# Designing a minibinder against a DUF3310 domain-containing protein

The target was a DUF3310 domain-containing protein from Pseudomonadota.

Target sequence: MKFNELQNINELTTYVESTYSKHYASANGVQSMDLISASGLGLDFCLGNVLKYASRYGKKNGANREDLMKIMHYTLLAINEHDLKESDNET

Starting binder sequence: NEEEDELDELDEEFDNIVKAILTYFESKEKKAGKNEEITIEEVMEILIAVTKILERLEKRPESEFARLLKKLARSFISILEKRLEELKKKQ

All structures and outcomes here were computed, by assessing the interfaces of predicted complexes, and none was measured.

## Round 1: Leu7Phe, Phe14Leu, Leu72Glu, Phe76His

The binder received phenylalanine in place of Leu7, leucine in place of Phe14, glutamate in place of Leu72 and histidine in place of Phe76. Predicted affinity decreased sharply, and the starting design remained the baseline.

The variant could not be placed reliably. Binder Leu72 and Phe76 had both rested on target Leu41, with Leu72 also against target Asp44. Glutamate may have brought like charges together, although any of the four mutations could have contributed.

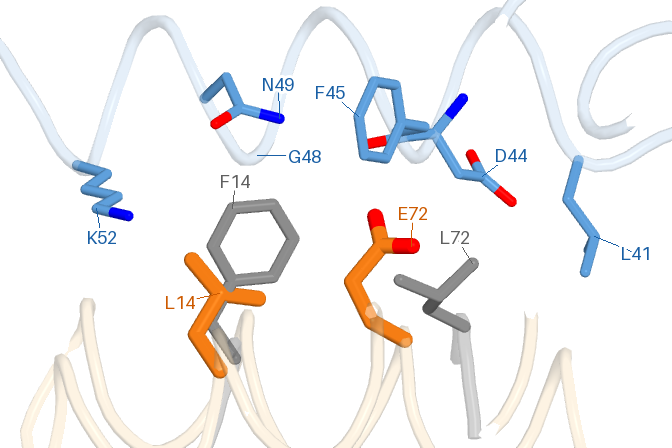
Binder Phe14Leu and Leu72Glu near target Leu41, Asp44 and Lys52, with old side chains gray, new ones orange and target residues blue. Only one of the repeated predictions is pictured each time, with dashes for its possible hydrogen bonds; only those that persist from model to model count as bonds in the text.

## Round 2: Leu22Val, Phe65Tyr

Valine in place of Leu22 and tyrosine in place of Phe65 were predicted to improve binding, and both entered the baseline.

Tyrosine preserved the ring's packing against target Leu51 and Lys52. Leucine had lain against target Ser32 and Ile36, whereas valine only grazed the serine. These contacts did not explain the gain.

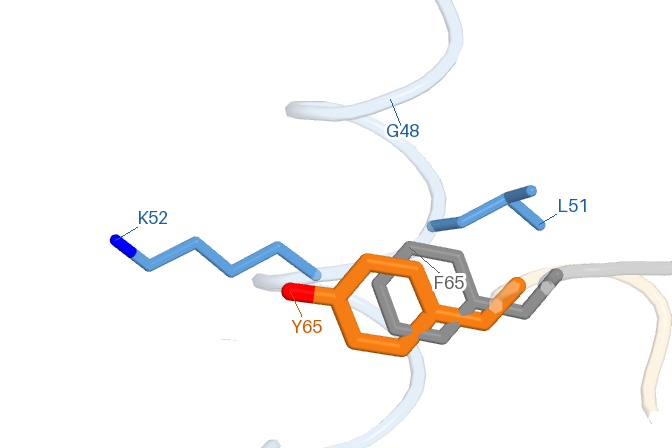
Binder Phe65Tyr beside target Gly48, Leu51 and Lys52.

## Round 3: Glu64Ala, Leu68Gln, Leu72Tyr

Alanine in place of Glu64, glutamine in place of Leu68 and tyrosine in place of Leu72 brought a predicted gain and were carried forward.

Glutamine stayed against target Leu47 and Leu51 while hydrogen bonding to the backbone of target Asp44, which a leucine side chain cannot do. Tyrosine kept contact with that aspartate and exchanged target Leu41 for Phe45. Position 64 remained peripheral. Elsewhere, binder Ser75 gained a hydrogen bond to target Asp44, and binder Asp15 lost its salt bridge to target Lys52. Better polar pairing around the aspartate plausibly helped.

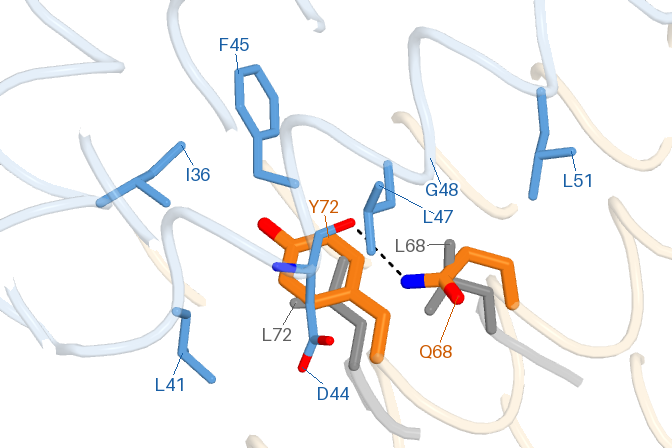
Binder Leu68Gln and Leu72Tyr among target Leu41, Asp44, Phe45, Leu47 and Leu51.

## Round 4: Phe25Leu, Ile79Leu

With leucine in place of both Phe25 and Ile79, predicted affinity was essentially unchanged, and the baseline stood.

Binder Leu25 covered target Leu35 and Ser39 as the ring had, and position 79 still met target Leu41. The exchanged hydrophobic side chains apparently did equivalent work.

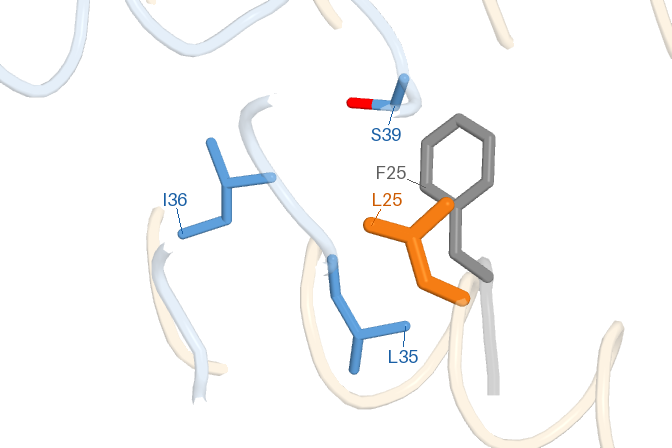
Binder Phe25Leu facing target Leu35, Ile36 and Ser39.

## Round 5: Ile21Leu, Phe25Leu, Met44Gln, Ile79Leu

Leucine in place of Ile21, Phe25 and Ile79, with glutamine in place of Met44, was predicted to stabilize the complex. This variant became the baseline.

Binder Leu21 reached target Ile36 as well as Leu41, and binder Leu79 added target Ser39. Binder Val22 and Tyr72 also settled against target Ile36 and Leu41, respectively. Only positions 21 and 44 distinguished this variant from the previous one, and binder Gln44 made no lasting target contact. Leu21 was therefore the likelier contributor, perhaps because branching farther from the backbone suited this hydrophobic patch.

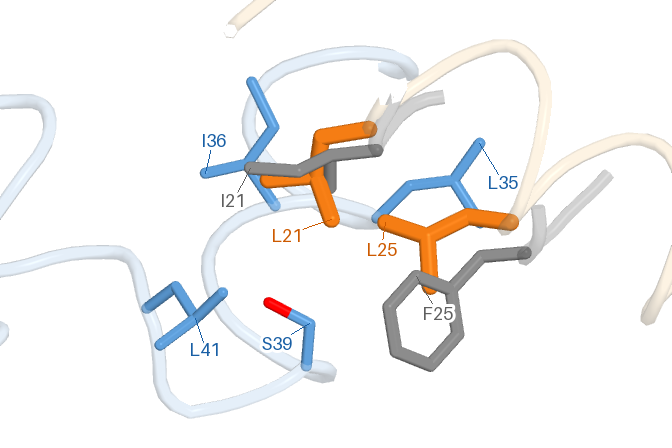
Binder Ile21Leu and Phe25Leu with target Leu35, Ile36, Ser39 and Leu41.

## Round 6: Glu3Lys, Phe14Val, Leu25Tyr, Ser75Leu

This round put lysine in place of Glu3, valine in place of Phe14, tyrosine in place of Leu25 and leucine in place of Ser75. The predicted loss was large, and none was kept.

No dependable arrangement emerged. Binder Phe14 had spanned target Phe45, Gly48, Asn49 and Lys52, probably too broad a surface for valine. The new lysine also reversed a charge that had paired with target Lys59.

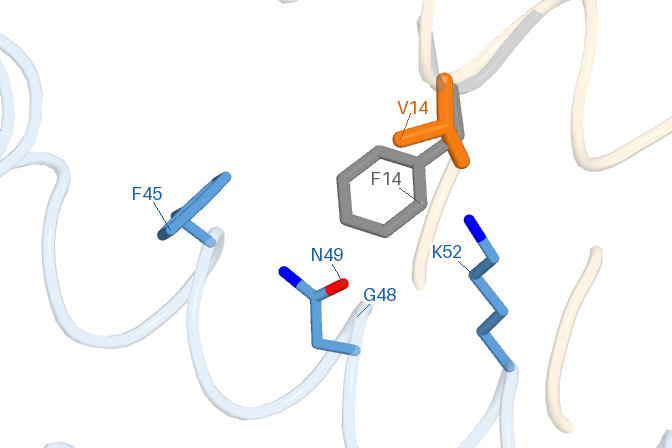
Binder Phe14Val, laid onto the baseline pose, near target Phe45, Gly48, Asn49 and Lys52.

## Round 7: Glu4Leu, Asp8Ile, Ser75Phe

Leucine in place of Glu4, isoleucine in place of Asp8 and phenylalanine in place of Ser75 were predicted to impair binding severely and were discarded.

The binder's position became uncertain. The nonpolar replacements could reproduce neither binder Asp8's salt bridge to target Lys60 nor binder Ser75's hydrogen bond to target Asp44, and the ring may have crowded the interface.

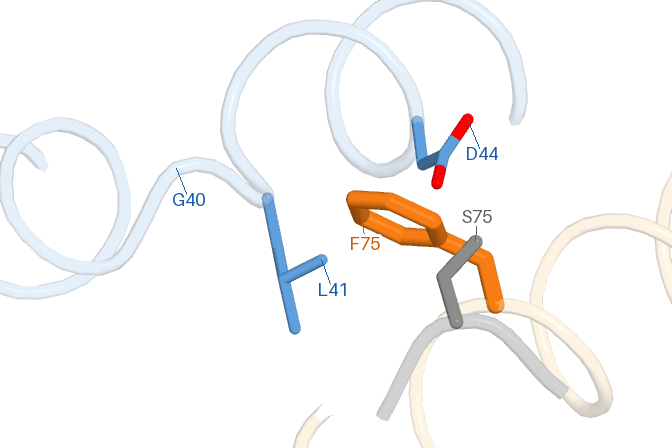
Binder Ser75Phe, superimposed on the baseline pose, beside target Gly40, Leu41 and Asp44.

## Round 8: Glu4Asp, Leu7Lys, Leu21Met, Leu25Phe

With aspartate in place of Glu4, lysine in place of Leu7, methionine in place of Leu21 and phenylalanine in place of Leu25, predicted affinity decreased. The baseline was retained.

The shorter aspartate scarcely reached target Lys59. Binder Lys7 hydrogen bonded to the backbone of target Ser55, but left target Arg56 and brought positive charge to a basic region. Methionine kept leucine's partners, while binder Phe25 lost target Leu35 and binder Val22 lost target Ile36. The new bond apparently could not offset the thinner packing.

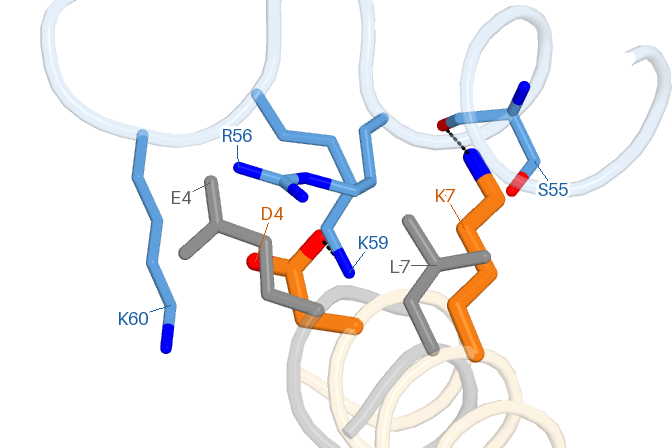
Binder Leu7Lys and Glu4Asp near target Ser55, Arg56, Lys59 and Lys60.

## Round 9: Glu29Val, Ser75Gly

Valine in place of Glu29 and glycine in place of Ser75 left predicted binding about level and were not adopted.

Position 29 only skimmed target Leu35 in either form. Glycine gave up the hydrogen bond to target Asp44, but binder Gln68 gained one to that residue, possibly compensating. The serine hydroxyl thus seemed dispensable.

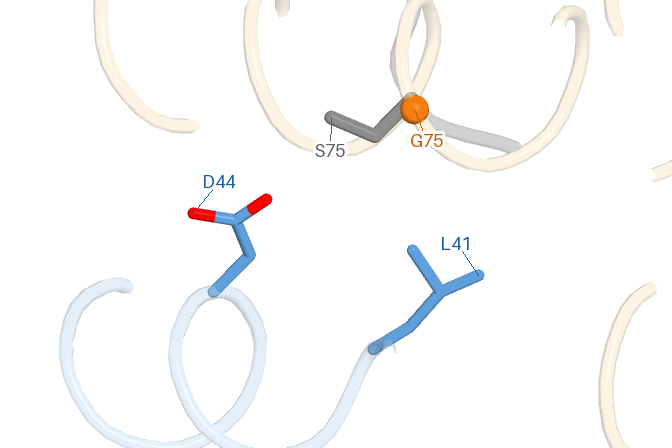
Binder Ser75Gly opposite target Leu41 and Asp44.

## Round 10: Glu26Ser, Ala64Val, Leu79Phe

Serine in place of Glu26, valine in place of Ala64 and phenylalanine in place of Leu79 were predicted to destabilize the complex, so the baseline held.

Position 26 stayed marginal, and valine gained packing against target Leu51. However, binder Phe79 lost target Ser39, and binder Tyr72 parted from target Leu41. The added ring may have disturbed the fit around that leucine.

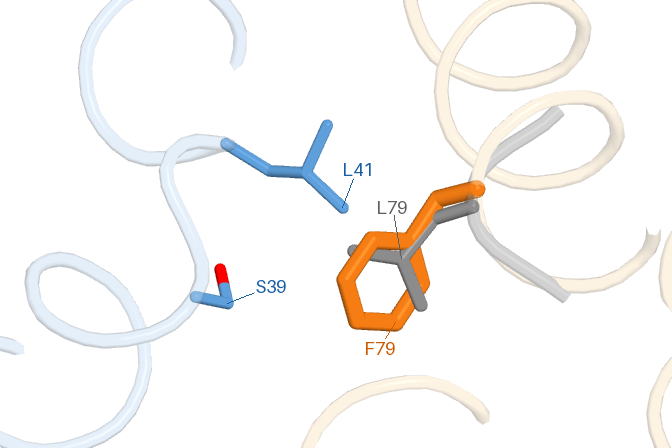
Binder Leu79Phe beside target Ser39 and Leu41.

## Round 11: Glu3Trp, Leu7Asp, Tyr65Leu

Tryptophan in place of Glu3, aspartate in place of Leu7 and leucine in place of Tyr65 produced a predicted loss and were set aside.

Tryptophan forfeited the salt bridge to target Lys59. Binder Asp7 formed one instead, but surrendered packing against target Ser55 and Arg56. Binder Leu65 retained tyrosine's partners, and binder Asp15 paired again with target Lys52. Ion pairs, which must compete with water, may have been poor compensation for lost nonpolar contact.

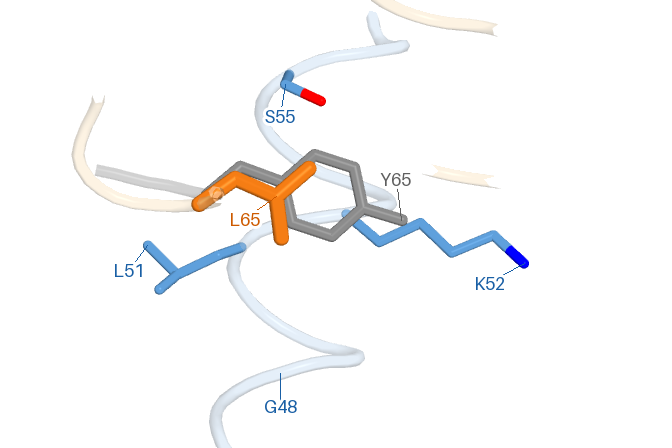
Binder Tyr65Leu with target Gly48, Leu51, Lys52 and Ser55.

## Round 12: Val18Ile, Glu29Asn, Tyr65Arg

The variant carried isoleucine in place of Val18, asparagine in place of Glu29 and arginine in place of Tyr65. Predicted affinity decreased greatly, leaving the baseline intact.

Its binding geometry was unresolved. Arginine might have been repelled by target Lys52, which tyrosine had lain against, or isoleucine might have crowded valine's partner, target Phe45.

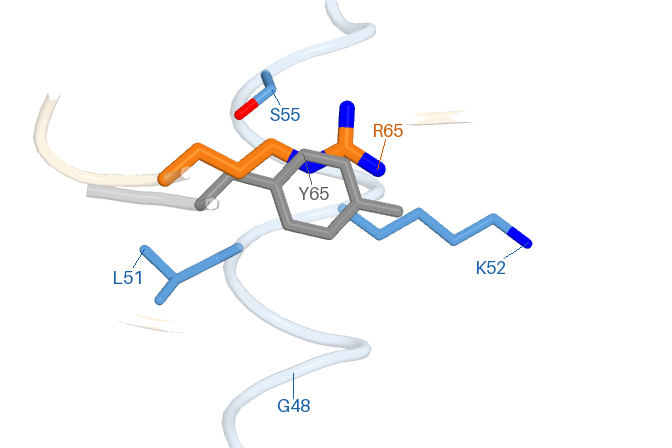
Binder Tyr65Arg, overlaid on the baseline pose, near target Leu51 and Lys52.

## Round 13: Phe14Met, Val22Tyr, Glu29Phe, Tyr65Ala

Methionine in place of Phe14, tyrosine in place of Val22, phenylalanine in place of Glu29 and alanine in place of Tyr65 were predicted to destabilize the complex greatly. All were dropped.

The modelled placement was too doubtful to interpret. Two binder rings that had met target Lys52 were gone, and rings added farther along the first helix apparently offered no substitute.

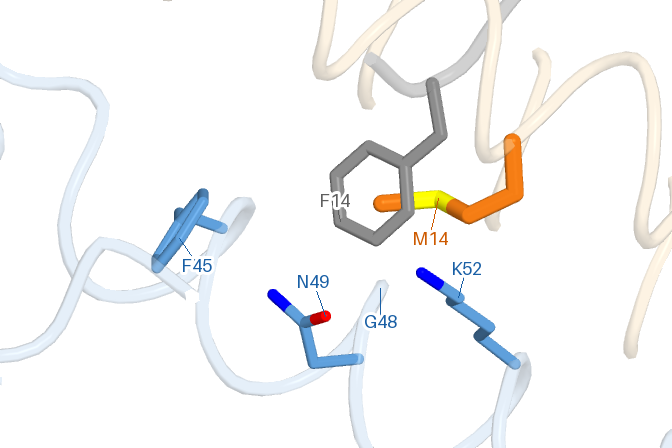
Binder Phe14Met facing target Phe45, Gly48, Asn49 and Lys52.

## Round 14: Glu37Asp, Gln91Asn

Aspartate in place of Glu37 and asparagine in place of Gln91 made no appreciable difference to predicted affinity, and the baseline continued.

Both mutations shortened a side chain in a binder loop without altering its chemistry. Neither position engaged the target consistently, before or after.

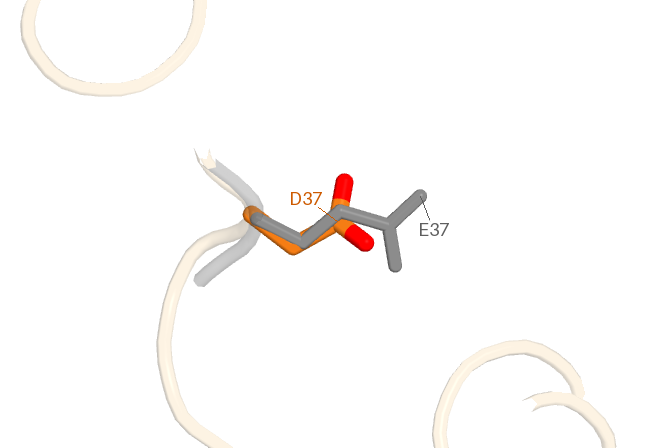
Binder Glu37Asp, with no target residue near enough to draw.

## Round 15: Phe14Val, Val22Ile, Leu25Tyr, Lys71Arg

Valine in place of Phe14, isoleucine in place of Val22, tyrosine in place of Leu25 and arginine in place of Lys71 gave a large predicted loss and were rejected.

Binder Val14 held none of the ring's contacts, and binder Arg71, despite its charge, lost the salt bridge to target Asp44. Position 22 shifted from target Ile36 to Leu35, while tyrosine kept only target Ser39. With binder Leu21 also leaving target Leu41, the first helix seemed to have slipped, perhaps for want of its aromatic anchor.

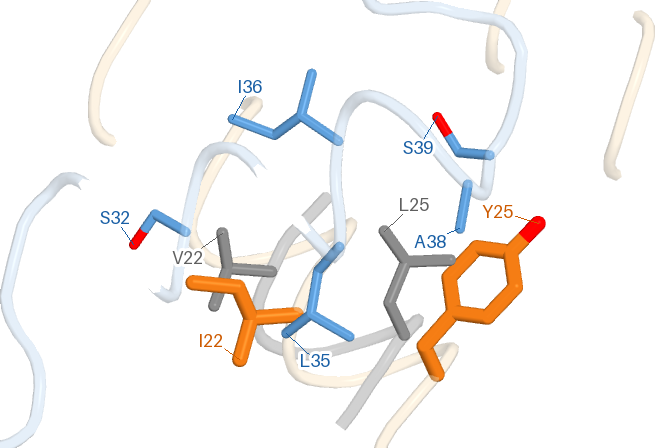
Binder Leu25Tyr and Val22Ile near target Ser32, Leu35, Ile36 and Ser39.

## Round 16: Leu25Gln, Lys71Ser, Ser75Tyr, Leu79His

Glutamine in place of Leu25, serine in place of Lys71, tyrosine in place of Ser75 and histidine in place of Leu79 were predicted to impair binding heavily. None carried forward.

No trustworthy complex was obtained. Polar groups probably suited target Leu35 and Leu41 less well than the binder's leucines had. Two partners of target Asp44 were also replaced, and position 75 again became bulky.

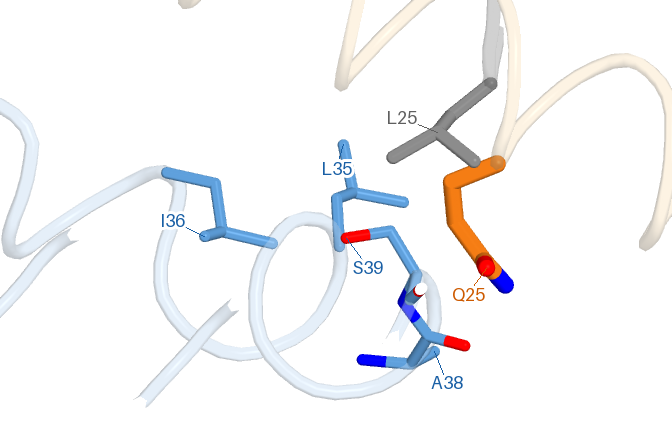
Binder Leu25Gln beside target Leu35, Ile36, Ala38 and Ser39.

## Round 17: Asp11Tyr, Gln68Ser

With tyrosine in place of Asp11 and serine in place of Gln68, predicted affinity decreased steeply, and the baseline stayed.

The binder lacked a well-defined orientation. Tyrosine removed a negative charge beside target Lys52. Serine was probably too short to span target Leu47, Leu51 and the Asp44 backbone as glutamine had.

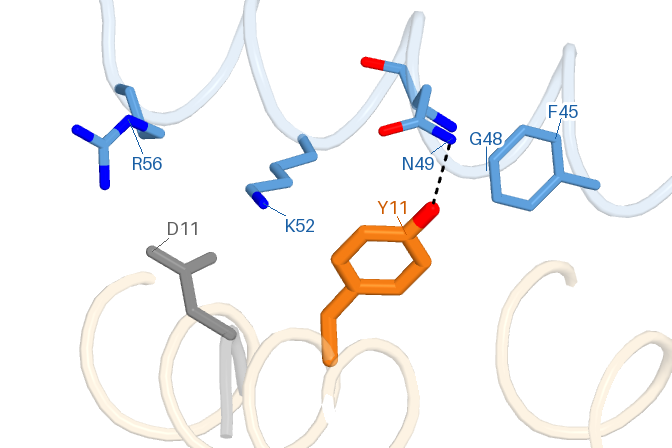
Binder Asp11Tyr near target Asn49, Lys52 and Arg56.

## Round 18: Leu25Asp, Gln68Met

Aspartate in place of Leu25 and methionine in place of Gln68 led to a severe predicted loss and were not retained.

New contacts could not be assigned with confidence. Burying aspartate against target Leu35 would be costly, and methionine could not supply glutamine's hydrogen bond. Since earlier designs had accommodated nonpolar leucine at position 68, the aspartate seemed the stronger suspect.

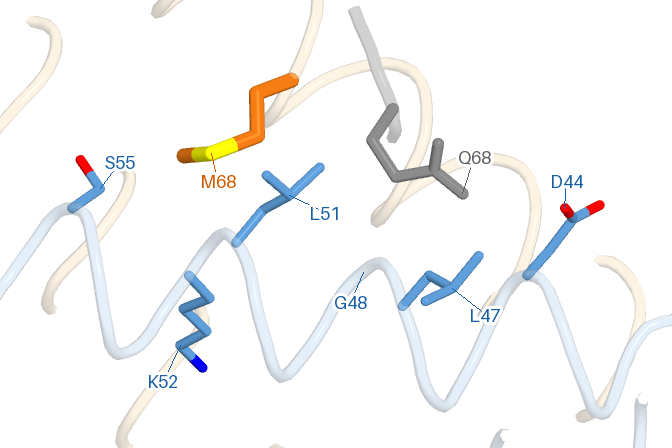
Binder Gln68Met among target Asp44, Leu47, Gly48 and Leu51.

## Round 19: Glu4Gln, Phe14His, Leu21Val

Glutamine in place of Glu4, histidine in place of Phe14 and valine in place of Leu21 were predicted to destabilize the complex strongly. The baseline was kept.

Binder His14 still met target Gly48 and Asn49 but lost target Phe45 and Lys52, and binder Val21 fell short of target Ile36. New hydrogen bonds, from binder Gln4 to the backbone of target Lys59 and from binder Gln68 to target Asp44, apparently did not repay that packing.

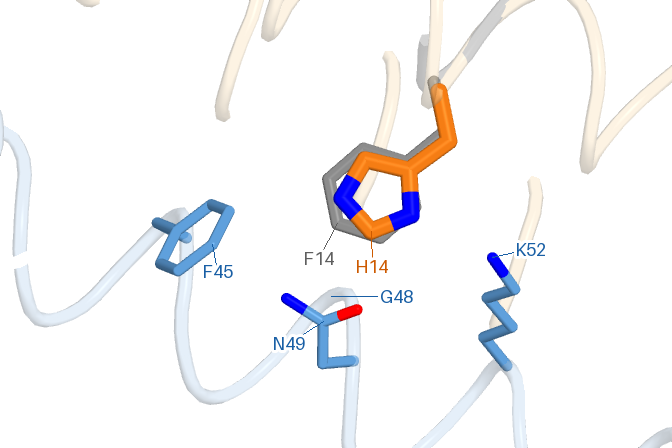
Binder Phe14His opposite target Phe45, Gly48, Asn49 and Lys52.

## The final design

The best design came from round 5, and its predicted binding was far better than the starting binder's. It carried Leu21, Val22, Leu25, Gln44, Ala64, Tyr65, Gln68, Tyr72 and Leu79.

Final binder sequence: NEEEDELDELDEEFDNIVKALVTYLESKEKKAGKNEEITIEEVQEILIAVTKILERLEKRPESAYARQLKKYARSFISLLEKRLEELKKKQ

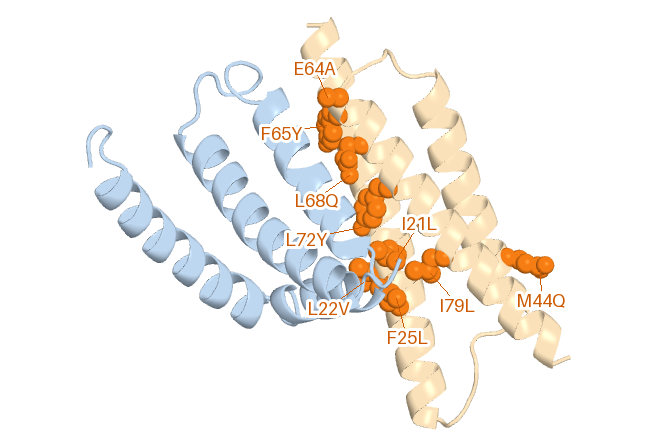
The whole final complex, with the target pale blue, the binder pale orange and side chains that differ from the start as orange spheres.

## What this target wants from a binder

The predictions favored a largely hydrophobic face on the binder's first and third helices, although grouped mutations left individual preferences a matter of inference. Binder Phe14 appeared central, lying where target Gly48 left room for a ring: every variant that replaced it suffered a large predicted loss. Leucines at binder positions 21, 25 and 79, with Val22 and Phe76, suited the patch formed by target Leu35, Ile36, Ser39 and Leu41. Binder Val18 and Tyr72 covered target Phe45, and binder Tyr65 lay against target Leu51 and Lys52.

Around target Asp44, the favored binder residues were glutamine at 68, lysine at 71 and a small residue, serine or glycine, at 75. Acids at binder positions 3, 4, 8 and 11 complemented target Lys52, Lys59 and Lys60, with binder Leu7 packing against target Ser55 and Arg56.

The predictions disfavored combinations that put smaller or more polar residues at binder position 14, bulk at 75, polar groups at 25, rings at 79 or charge at 7, as well as those that removed the ring at 65 or traded broad packing for extra polar bonds.